The target was the putative bifunctional riboflavin kinase/FMN adenylyltransferase (ribF) from Geobacillus thermodenitrificans.

Target sequence: MKVHEANQGLTLPGSVVAIGAFDGVHQGHQAVLRQAVERSRQLGVESVAYTIDPPPRCRFQGSRMLTTLQEKLDRFAVLGLNHAVVAHFDERYAARRVDAFIRELTALNPREVIVGQDFRFGRNREGDVALLRRHFPVRIVQTVCCADGQRISSTRIRELIERGEWEQSTVLLGWPLSS

Starting antibody Fv, numbered sequentially along each chain: VH: QVQLQQWGAGLLKPSETLSLTCAVYGGSISQWYWSWIRQPPGKGLEWIGYIWHSGNTDYNPSLKSRVTISVDTSKNQFSLKLNSVTAADTAVYYCARDWGVYAFDYWGQGSLVTVSS VL: DIQMTQSPTSLSASVGDRVTITCRASQGIRSWLAWYQQKPEKAPKSLIYKASSLQSGVPSRFSGSGSGTDFTLTISSLQPEDFATYYCLQEDENPWTFGQGTRLEIK

Backbone model:
């Protein structure tokens, strides 16, 4: 897997791009990333994980990251991604116009873009899936739930870890807990 | 194939409000940024500000206190108001489609606005 | 504000000449630079976006290069219709700012 910075201009002849913070690369994230790998093989193009570091919640709320950036990238590699594009999240990144994000994706020539249902981007969260669909084919991945019907999320996994519920946190994460 | 047509009053007295309208043909106003740019006679170009179809704006700090850009999605139009004009505001004013991948790719025909001394 | 400085301010050239116009930003703007052509009493026309990408319908004799702070517009073989004023524009940081212009005269 090759790793790139978002603003350095990776260009591909075609791709399938999965977008998210992917903190912990939990089983919900793995569903998205596996679809990107599968679709890229079906379409004869390369798979890309576009990820944000640090996750916005961790930067502004002091939330503990489930993984380091390197651990997250290693998990992407295990899942079979060809590329990771890392966007550094800061105040300047958060203030970007919606077309700045479209500029970065355009260089990847996406045959499909894979996002979660509530995906937003750009200044004031003005970018949404409808805008993204004007420029690219978009696939929405549904929320993944565990056997009890609750949503798998990084927030819930952090809460389980804080309460010492190690077995359930490992089940939702799908990886050994980070030291 | 997108075309921009602009209109408004071309002669103003000091302290009046400049008001221009730009209509978009051959395309939708939604899901694009729309900018106003001006050019004083014999001088260079100055960006005034943009609007997103939601109504969200950003302005050149030099003009921010006097400028308002508005959008009417039902008419496929957007507009410029500049308050308290002076002779320094005499310029040709342009509307343009503003998309960062392609810069300003479509421009209106221009409107000369003259502020009498 | 990012200042955009063009060079030269004006120049004269003959049909068939290779012409080079430069634009320098006061800070790095990556590749978010555009070039415009403006003929007298006309709106500007987009030539180049993203420093080097040719706008649709623009003749291939026009080309752009550069990144960071230093950018160049080249006309490989000047034609009579290329008499105009040329502007660079940065769209990396608000406010968007233009260069002062380069007037190209054809002898």
């Amino acid at each position: 897997m090759k790793v790139h910075e978002a603003n350095q201009g990776l260009t591909l002849p075609g791709s399938v791009v999965a977008i998210g913070a992917f903190d912990g690369v939990h089983q919900g994230h793995q569903a998205v990333l596996r679809q990107a790998v599968e679709r890229s093989r079906q379409l004869g193009v390369e798979s890309v994980a576009y990820t944000i570091d640090p996750p916005p919640r961790c930067r502004f709320q002091g939330s503990r990251m489930l993984t380091t950036l390197q651990e997250k990238l290693d998990r992407f590699a295990v899942l079979g991604l060809n590329h990771a594009v890392v966007a550094h999240f800061d105040e300047r990144y958060a203030a970007r116009r919606v077309d700045a994000f479209i500029r970065e994706l355009t260089a990847l020539n996406p045959r499909e873009v894979i996002v979660g249902q509530d995906f937003r981007f750009g200044r004031n969260r003005e970018g949404d899936v409808a805008l993204l669909r004007r420029h690219f084919p978009v696939r929405i991945v549904q929320t993944v739930c565990c056997a009890d019907g609750q949503r798998i999320s990084s927030t819930r996994i952090r809460e389980l870890i804080e309460r010492g519920e190690w077995e359930q946190s490992t089940v939702l994460l799908g990886w050994p807990l980070s030291s | 194939q997108v075309q921009l047509q602009q209109w408004g009053a071309g002669l103003l007295k000091p302290s009046e409000t400049l008001s221009l309208t730009c209509a978009v043909y051959g395309g939708s106003i939604s899901q694009w940024y729309w900018s106003w740019i001006r050019q004083p006679p014999g001088k260079g170009l100055e960006w005034i500000g943009y609007i997103w179809h939601s109504g969200n704006t950003d302005y050149n700090p030099s003009l921010k206190s006097r400028v308002t850009i508005s959008v009417d999605t039902s008419k496929n139009q957007f507009s410029l108001k500049l308050n308290s004009v002076t002779a320094a505001d005499t310029a040709v004013y342009y509307c343009a489609r503003d998309w960062g991948v392609y810069a300003f790719d479509y421009w209106g025909q221009g409107s000369l606005v003259t502020v009498s001394s | 504000d990012i200042q955009m400085t063009q060079s030269p301010t004006s120049l004269s050239a003959s049909v068939g000449d290779r012409v080079t116009i430069t634009c320098r930003a006061s800070q790095g703007i990556r590749s978010w630079l555009a070039w415009y052509q403006q003929k007298p009493e006309k709106a500007p026309k987009s030539l180049i976006y993203k420093a080097s990408s040719l706008q649709s319908g623009v003749p291939s004799r026009f080309s752009g290069s550069g990144s960071g702070t230093d950018f160049t517009l080249t006309i490989s073989s000047l034609q009579p219709e290329d008499f105009a004023t040329y502007y660079c524009l940065q769209e990396d940081e608000n406010p968007w700012t233009f260069g002062q212009g380069t007037r190209l005269e054809i002898k």

All structures and binding outcomes here were predicted by computation, and none was measured.

The first trial was light E91Y, in CDR-L3, where the glutamate only grazed target R103. The result was a large predicted gain, and this became the baseline. Light Y91 hydrogen-bonded to target R103 through its backbone, heavy Q31 gained a hydrogen bond to target R134, and light E93 lost its salt bridge to target R92. Since the new bond at position 91 used the main chain, the ring may have helped indirectly, by settling the neighbouring loops.

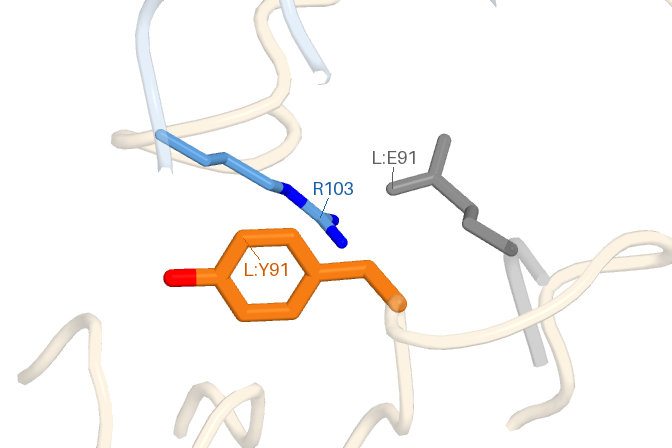
Light E91Y beside target R103, with the old side chain in gray, the new one in orange and the target in blue. The close-ups each come from a single predicted structure, whose polar contacts are dashed; the discussion ignores those that don't recur across predictions.

Next came heavy G100Y, at a CDR-H3 glycine whose backbone hydrogen-bonded to target D99 and R103. The predicted effect was negative, so glycine stayed. The tyrosine kept both bonds and lay against target R97, D99, A100 and R103. Although a few contacts formed elsewhere, heavy Q31 lost its packing on target L131 and its hydrogen bond to R134, and heavy W99 came away from target I102. Making room for the ring probably shifted the binder on the hydrophobic patch.

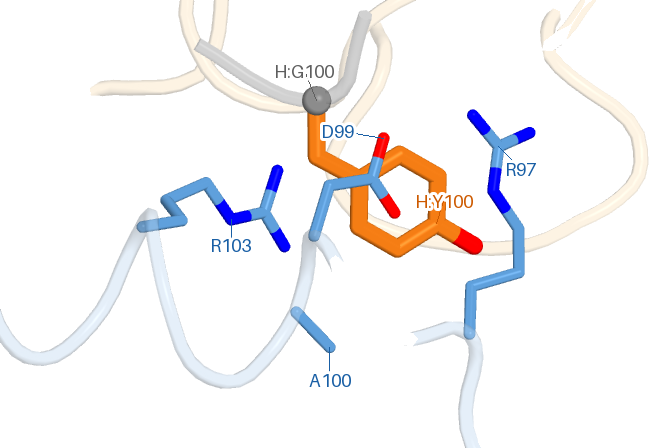
Heavy G100Y with target R97, D99, A100 and R103.

Heavy Q31H changed a CDR-H1 glutamine that rested on target L131 and R134, bonding to the arginine through both side chain and backbone. Predicted binding was essentially unchanged, and the baseline stood. Histidine retained the packing and one hydrogen bond to target R134, while contacts elsewhere were reshuffled. It seemed to do much the same job as glutamine.

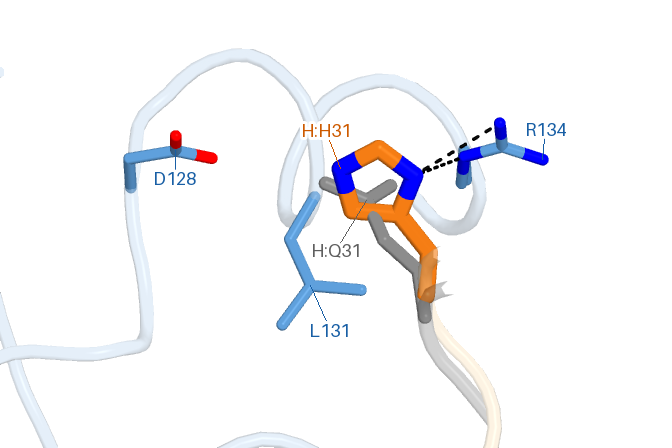
Heavy Q31H near target D128, L131 and R134.

In CDR-L1, light W32E replaced a tryptophan that leaned against target R103. This variant was predicted to bind far worse and was dropped. It had no reliable pose from which to read new contacts. An acid near an arginine can look attractive, but the broad indole face probably gave target R103 a packing surface that a small, flexible carboxylate could not.

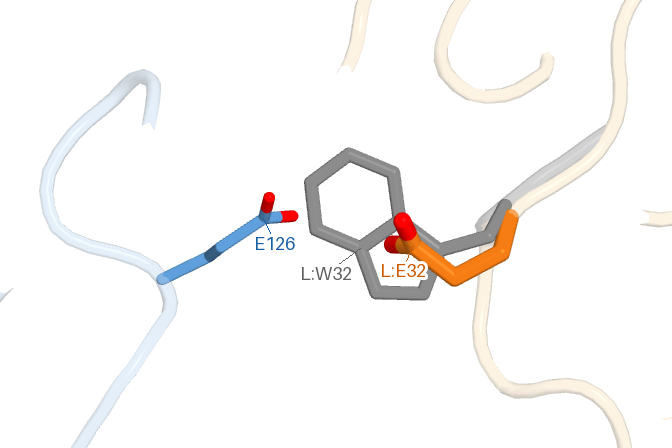
Light W32E with target E126, the old binder overlaid on the new pose.

Heavy Q31Y returned to the glutamine that touched target L131 and hydrogen-bonded to R134. A slight predicted gain put it into the baseline. Tyrosine packed against both target residues without the hydrogen bonds. Nearby, heavy N56 gained packing on target E126 as heavy W52 lost a hydrogen bond to it. Together with the histidine result, this suggested that polar bonds were dispensable here and that a larger ring covered the surface a little better.

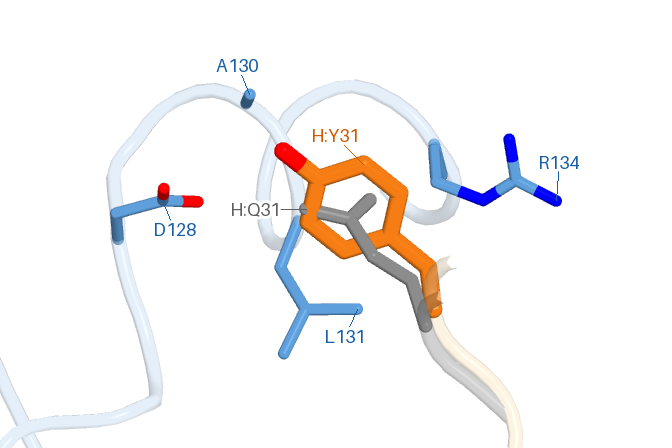
Heavy Q31Y alongside target D128, A130, L131 and R134.

Heavy Y33W enlarged a CDR-H1 tyrosine that sat against target R97, V98 and D99 and hydrogen-bonded to the V98 backbone. The substitution was predicted to diminish binding sharply and was not kept. The complex could no longer be modelled with confidence. Tryptophan is wider and lacks the hydroxyl, so it likely failed to reproduce a snug fit and a precisely aimed bond.

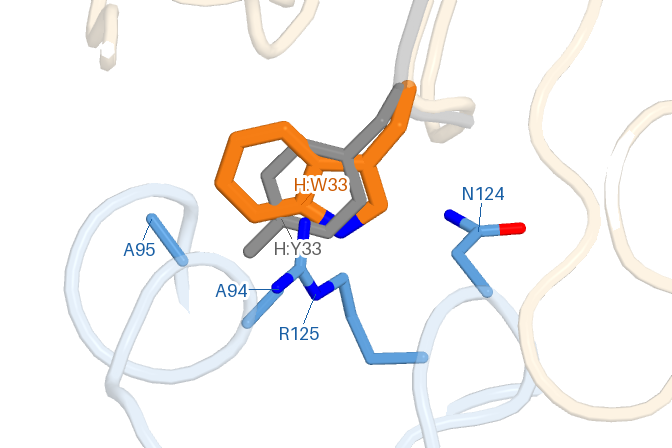
Heavy Y33W with target A94, A95, N124 and R125, the old binder overlaid on the new pose.

Heavy D98Q neutralized a CDR-H3 aspartate that formed a salt bridge with target R97 but also lay near the like charge of target D99. This brought a predicted loss, and the aspartate was retained. Glutamine still touched target R97, without the charge pairing. Some contacts appeared elsewhere, but heavy S54 lost its hydrogen bond to target E126 and heavy W99 its packing on target V98. The salt bridge was apparently worth more than relief from the repulsion.

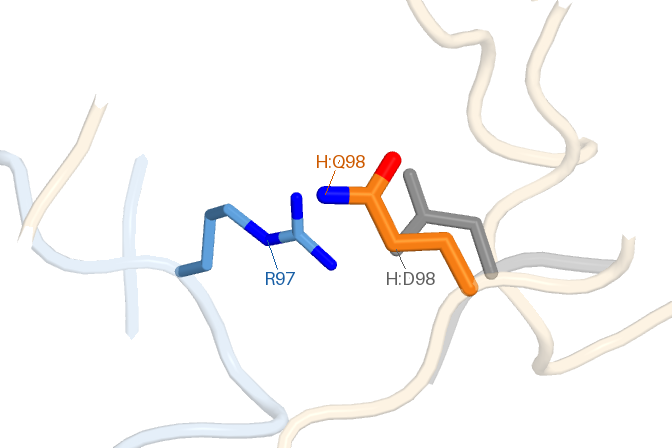
Heavy D98Q next to target R97.

In CDR-H2, heavy N56T altered an asparagine that touched and hydrogen-bonded to target E126. The predicted effect was slightly positive, and threonine was carried forward. It preserved both interactions, added a hydrogen bond to target N124 and packed against target R123. Its compact pairing of hydroxyl and methyl groups plausibly suited this polar loop.

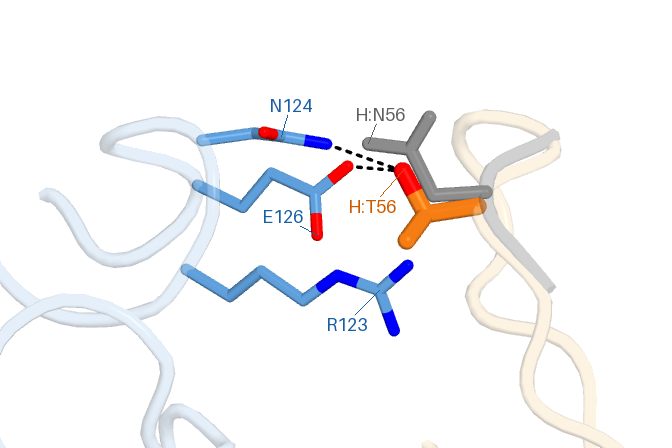
Heavy N56T with target R123, N124 and E126.

The following trial combined heavy T56L+G100K, changing the threonine that engaged target R123, N124 and E126 and the glycine bonded to target D99 and R103. The pair produced a large predicted loss and was discarded. No trustworthy pose emerged. Leucine could not make threonine's side-chain hydrogen bonds, and lysine would have put bulk and positive charge near target R97 and R103. Either or both could have been responsible.

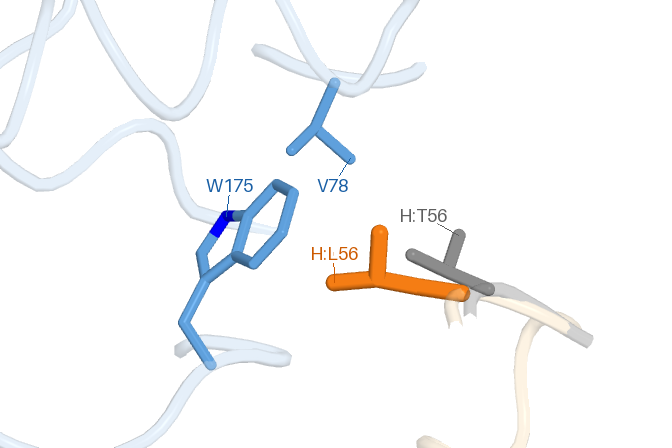
Heavy T56L with target V78 and W175, the old binder overlaid on the new pose.

Heavy W32F+V101D changed a CDR-H1 tryptophan in marginal contact with target R134 and a CDR-H3 valine resting on target R103. The predicted effect was strongly negative, leaving the baseline as it was. The binder's placement became uncertain. Burying an aspartate close to target D99 may have been costly, though its effect could not be separated from that of the smaller ring.

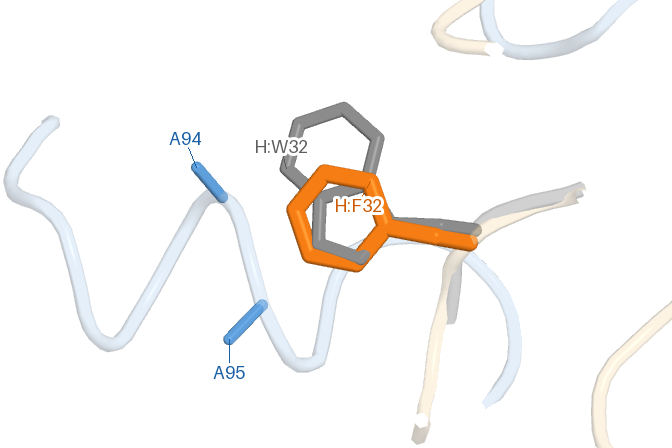
Heavy W32F with target A94 and A95, the old binder overlaid on the new pose.

Heavy Y33K revisited the tyrosine that spanned target R97, V98 and D99 and bonded to the V98 backbone. This design was predicted to bind much worse and was set aside. It gave no dependable pose. Lysine removed the ring and would have brought a like charge toward target R97. With tryptophan also disfavored, the site seemed to need tyrosine's particular shape and hydroxyl.

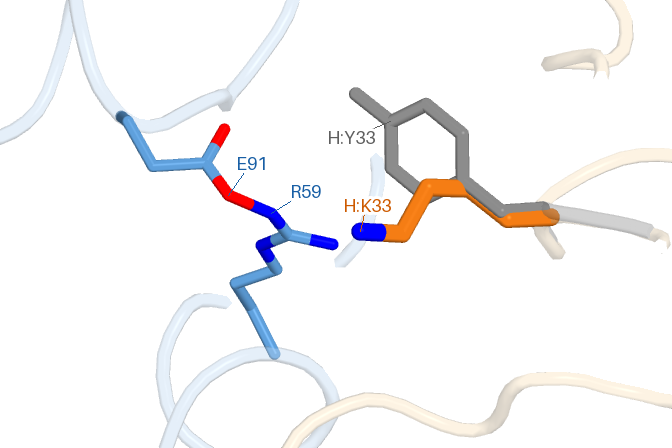
Heavy Y33K with target R59 and E91, the old binder overlaid on the new pose.

Heavy W32Y+V101L again replaced the tryptophan that skimmed target R134 and the valine against target R103. Together they were predicted to boost binding, and both joined the baseline. The new residues made much the same contacts as the old, but heavy W99 now reached target L131, and the backbone of light D92 hydrogen-bonded to target R103. The loops may have seated more closely, although neither substitution was tested alone.

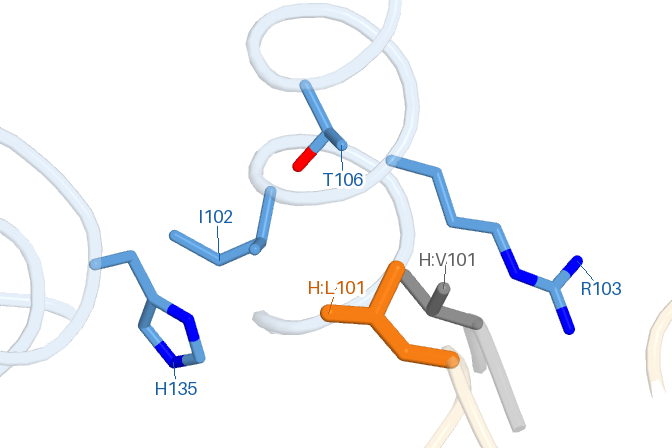
Heavy V101L among target I102, R103, T106 and H135.

Heavy S30Q lengthened a CDR-H1 serine that scarcely reached target R134. The predicted effect was neutral, so serine remained. Glutamine made equally faint contact, and heavy T56 lost its packing on target E126. The position probably lay too far out on the rim for extra length to matter.

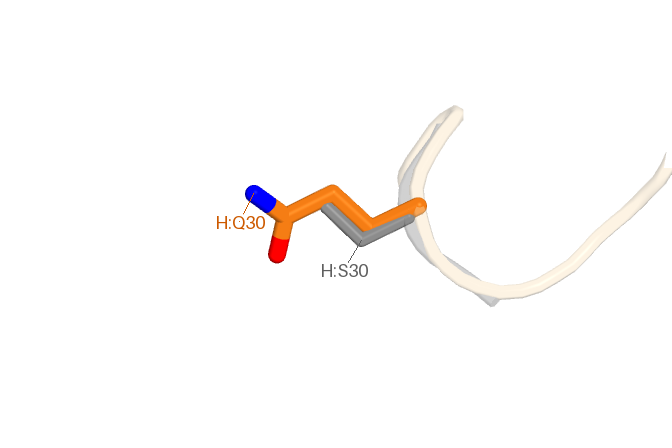
Heavy S30Q, with no target residue near enough to draw.

Heavy S30D placed a negative charge at that same serine on the fringe of target R134. There was no appreciable predicted gain or loss, and it was not adopted. Aspartate only brushed the arginine and formed no salt bridge, consistent with a largely solvent-facing position.

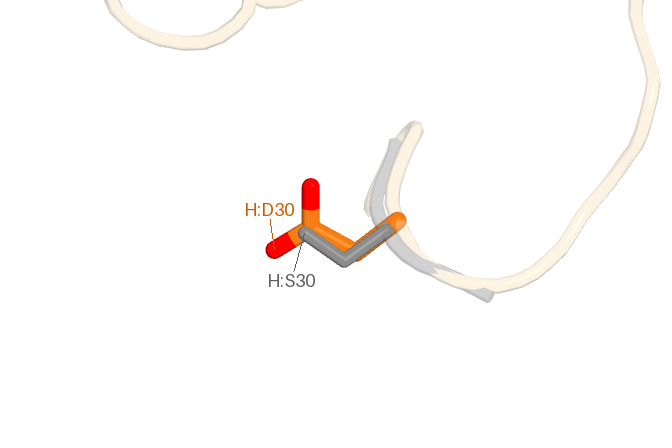
Heavy S30D, with no target residue within drawing range.

The best design overall carried light E91Y and heavy Q31Y+W32Y+N56T+V101L. It was predicted to bind far better than the start, with a confidently modelled interface.

Final sequence: VH: QVQLQQWGAGLLKPSETLSLTCAVYGGSISYYYWSWIRQPPGKGLEWIGYIWHSGTTDYNPSLKSRVTISVDTSKNQFSLKLNSVTAADTAVYYCARDWGLYAFDYWGQGSLVTVSS VL: DIQMTQSPTSLSASVGDRVTITCRASQGIRSWLAWYQQKPEKAPKSLIYKASSLQSGVPSRFSGSGSGTDFTLTISSLQPEDFATYYCLQYDENPWTFGQGTRLEIK

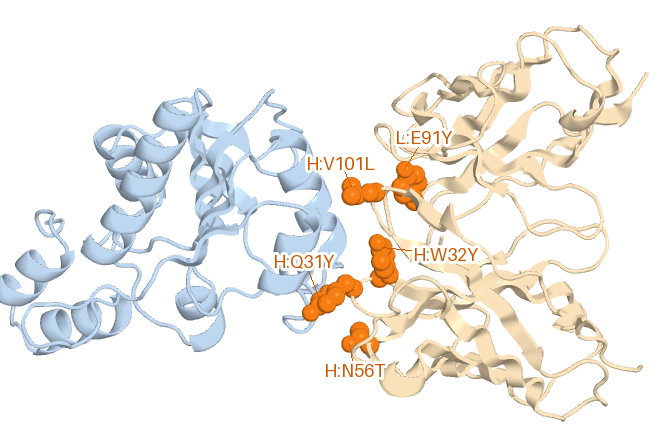
The final complex, with the target in pale blue, the binder in pale orange and side chains that differ from the start as orange spheres.

For this target, the predictions favored a binder that enclosed two arginines and covered the hydrophobic patch beside them. Target R97 took an acid at heavy D98 and aromatic packing from heavy Y33, heavy Y50 and light W96. Target R103 took nonpolar surfaces from light W32 and heavy L101, plus backbone hydrogen bonds from heavy G100, light Y91 and light D92, with tyrosine much preferred to glutamate at light 91. Heavy W52 and W99, which were never varied, together covered target V98, I102, L131 and H135. At the edges, tyrosine at heavy 31 and threonine at heavy 56 gave small predicted gains, while heavy 30 was indifferent to the residues tried.

The predictions argued against replacing heavy Y33, neutralizing heavy D98, adding bulk at heavy G100 or trading light W32 for an acid. A nearby target arginine was not reason enough to add negative charge: around R103, the models favored packing and backbone hydrogen bonds.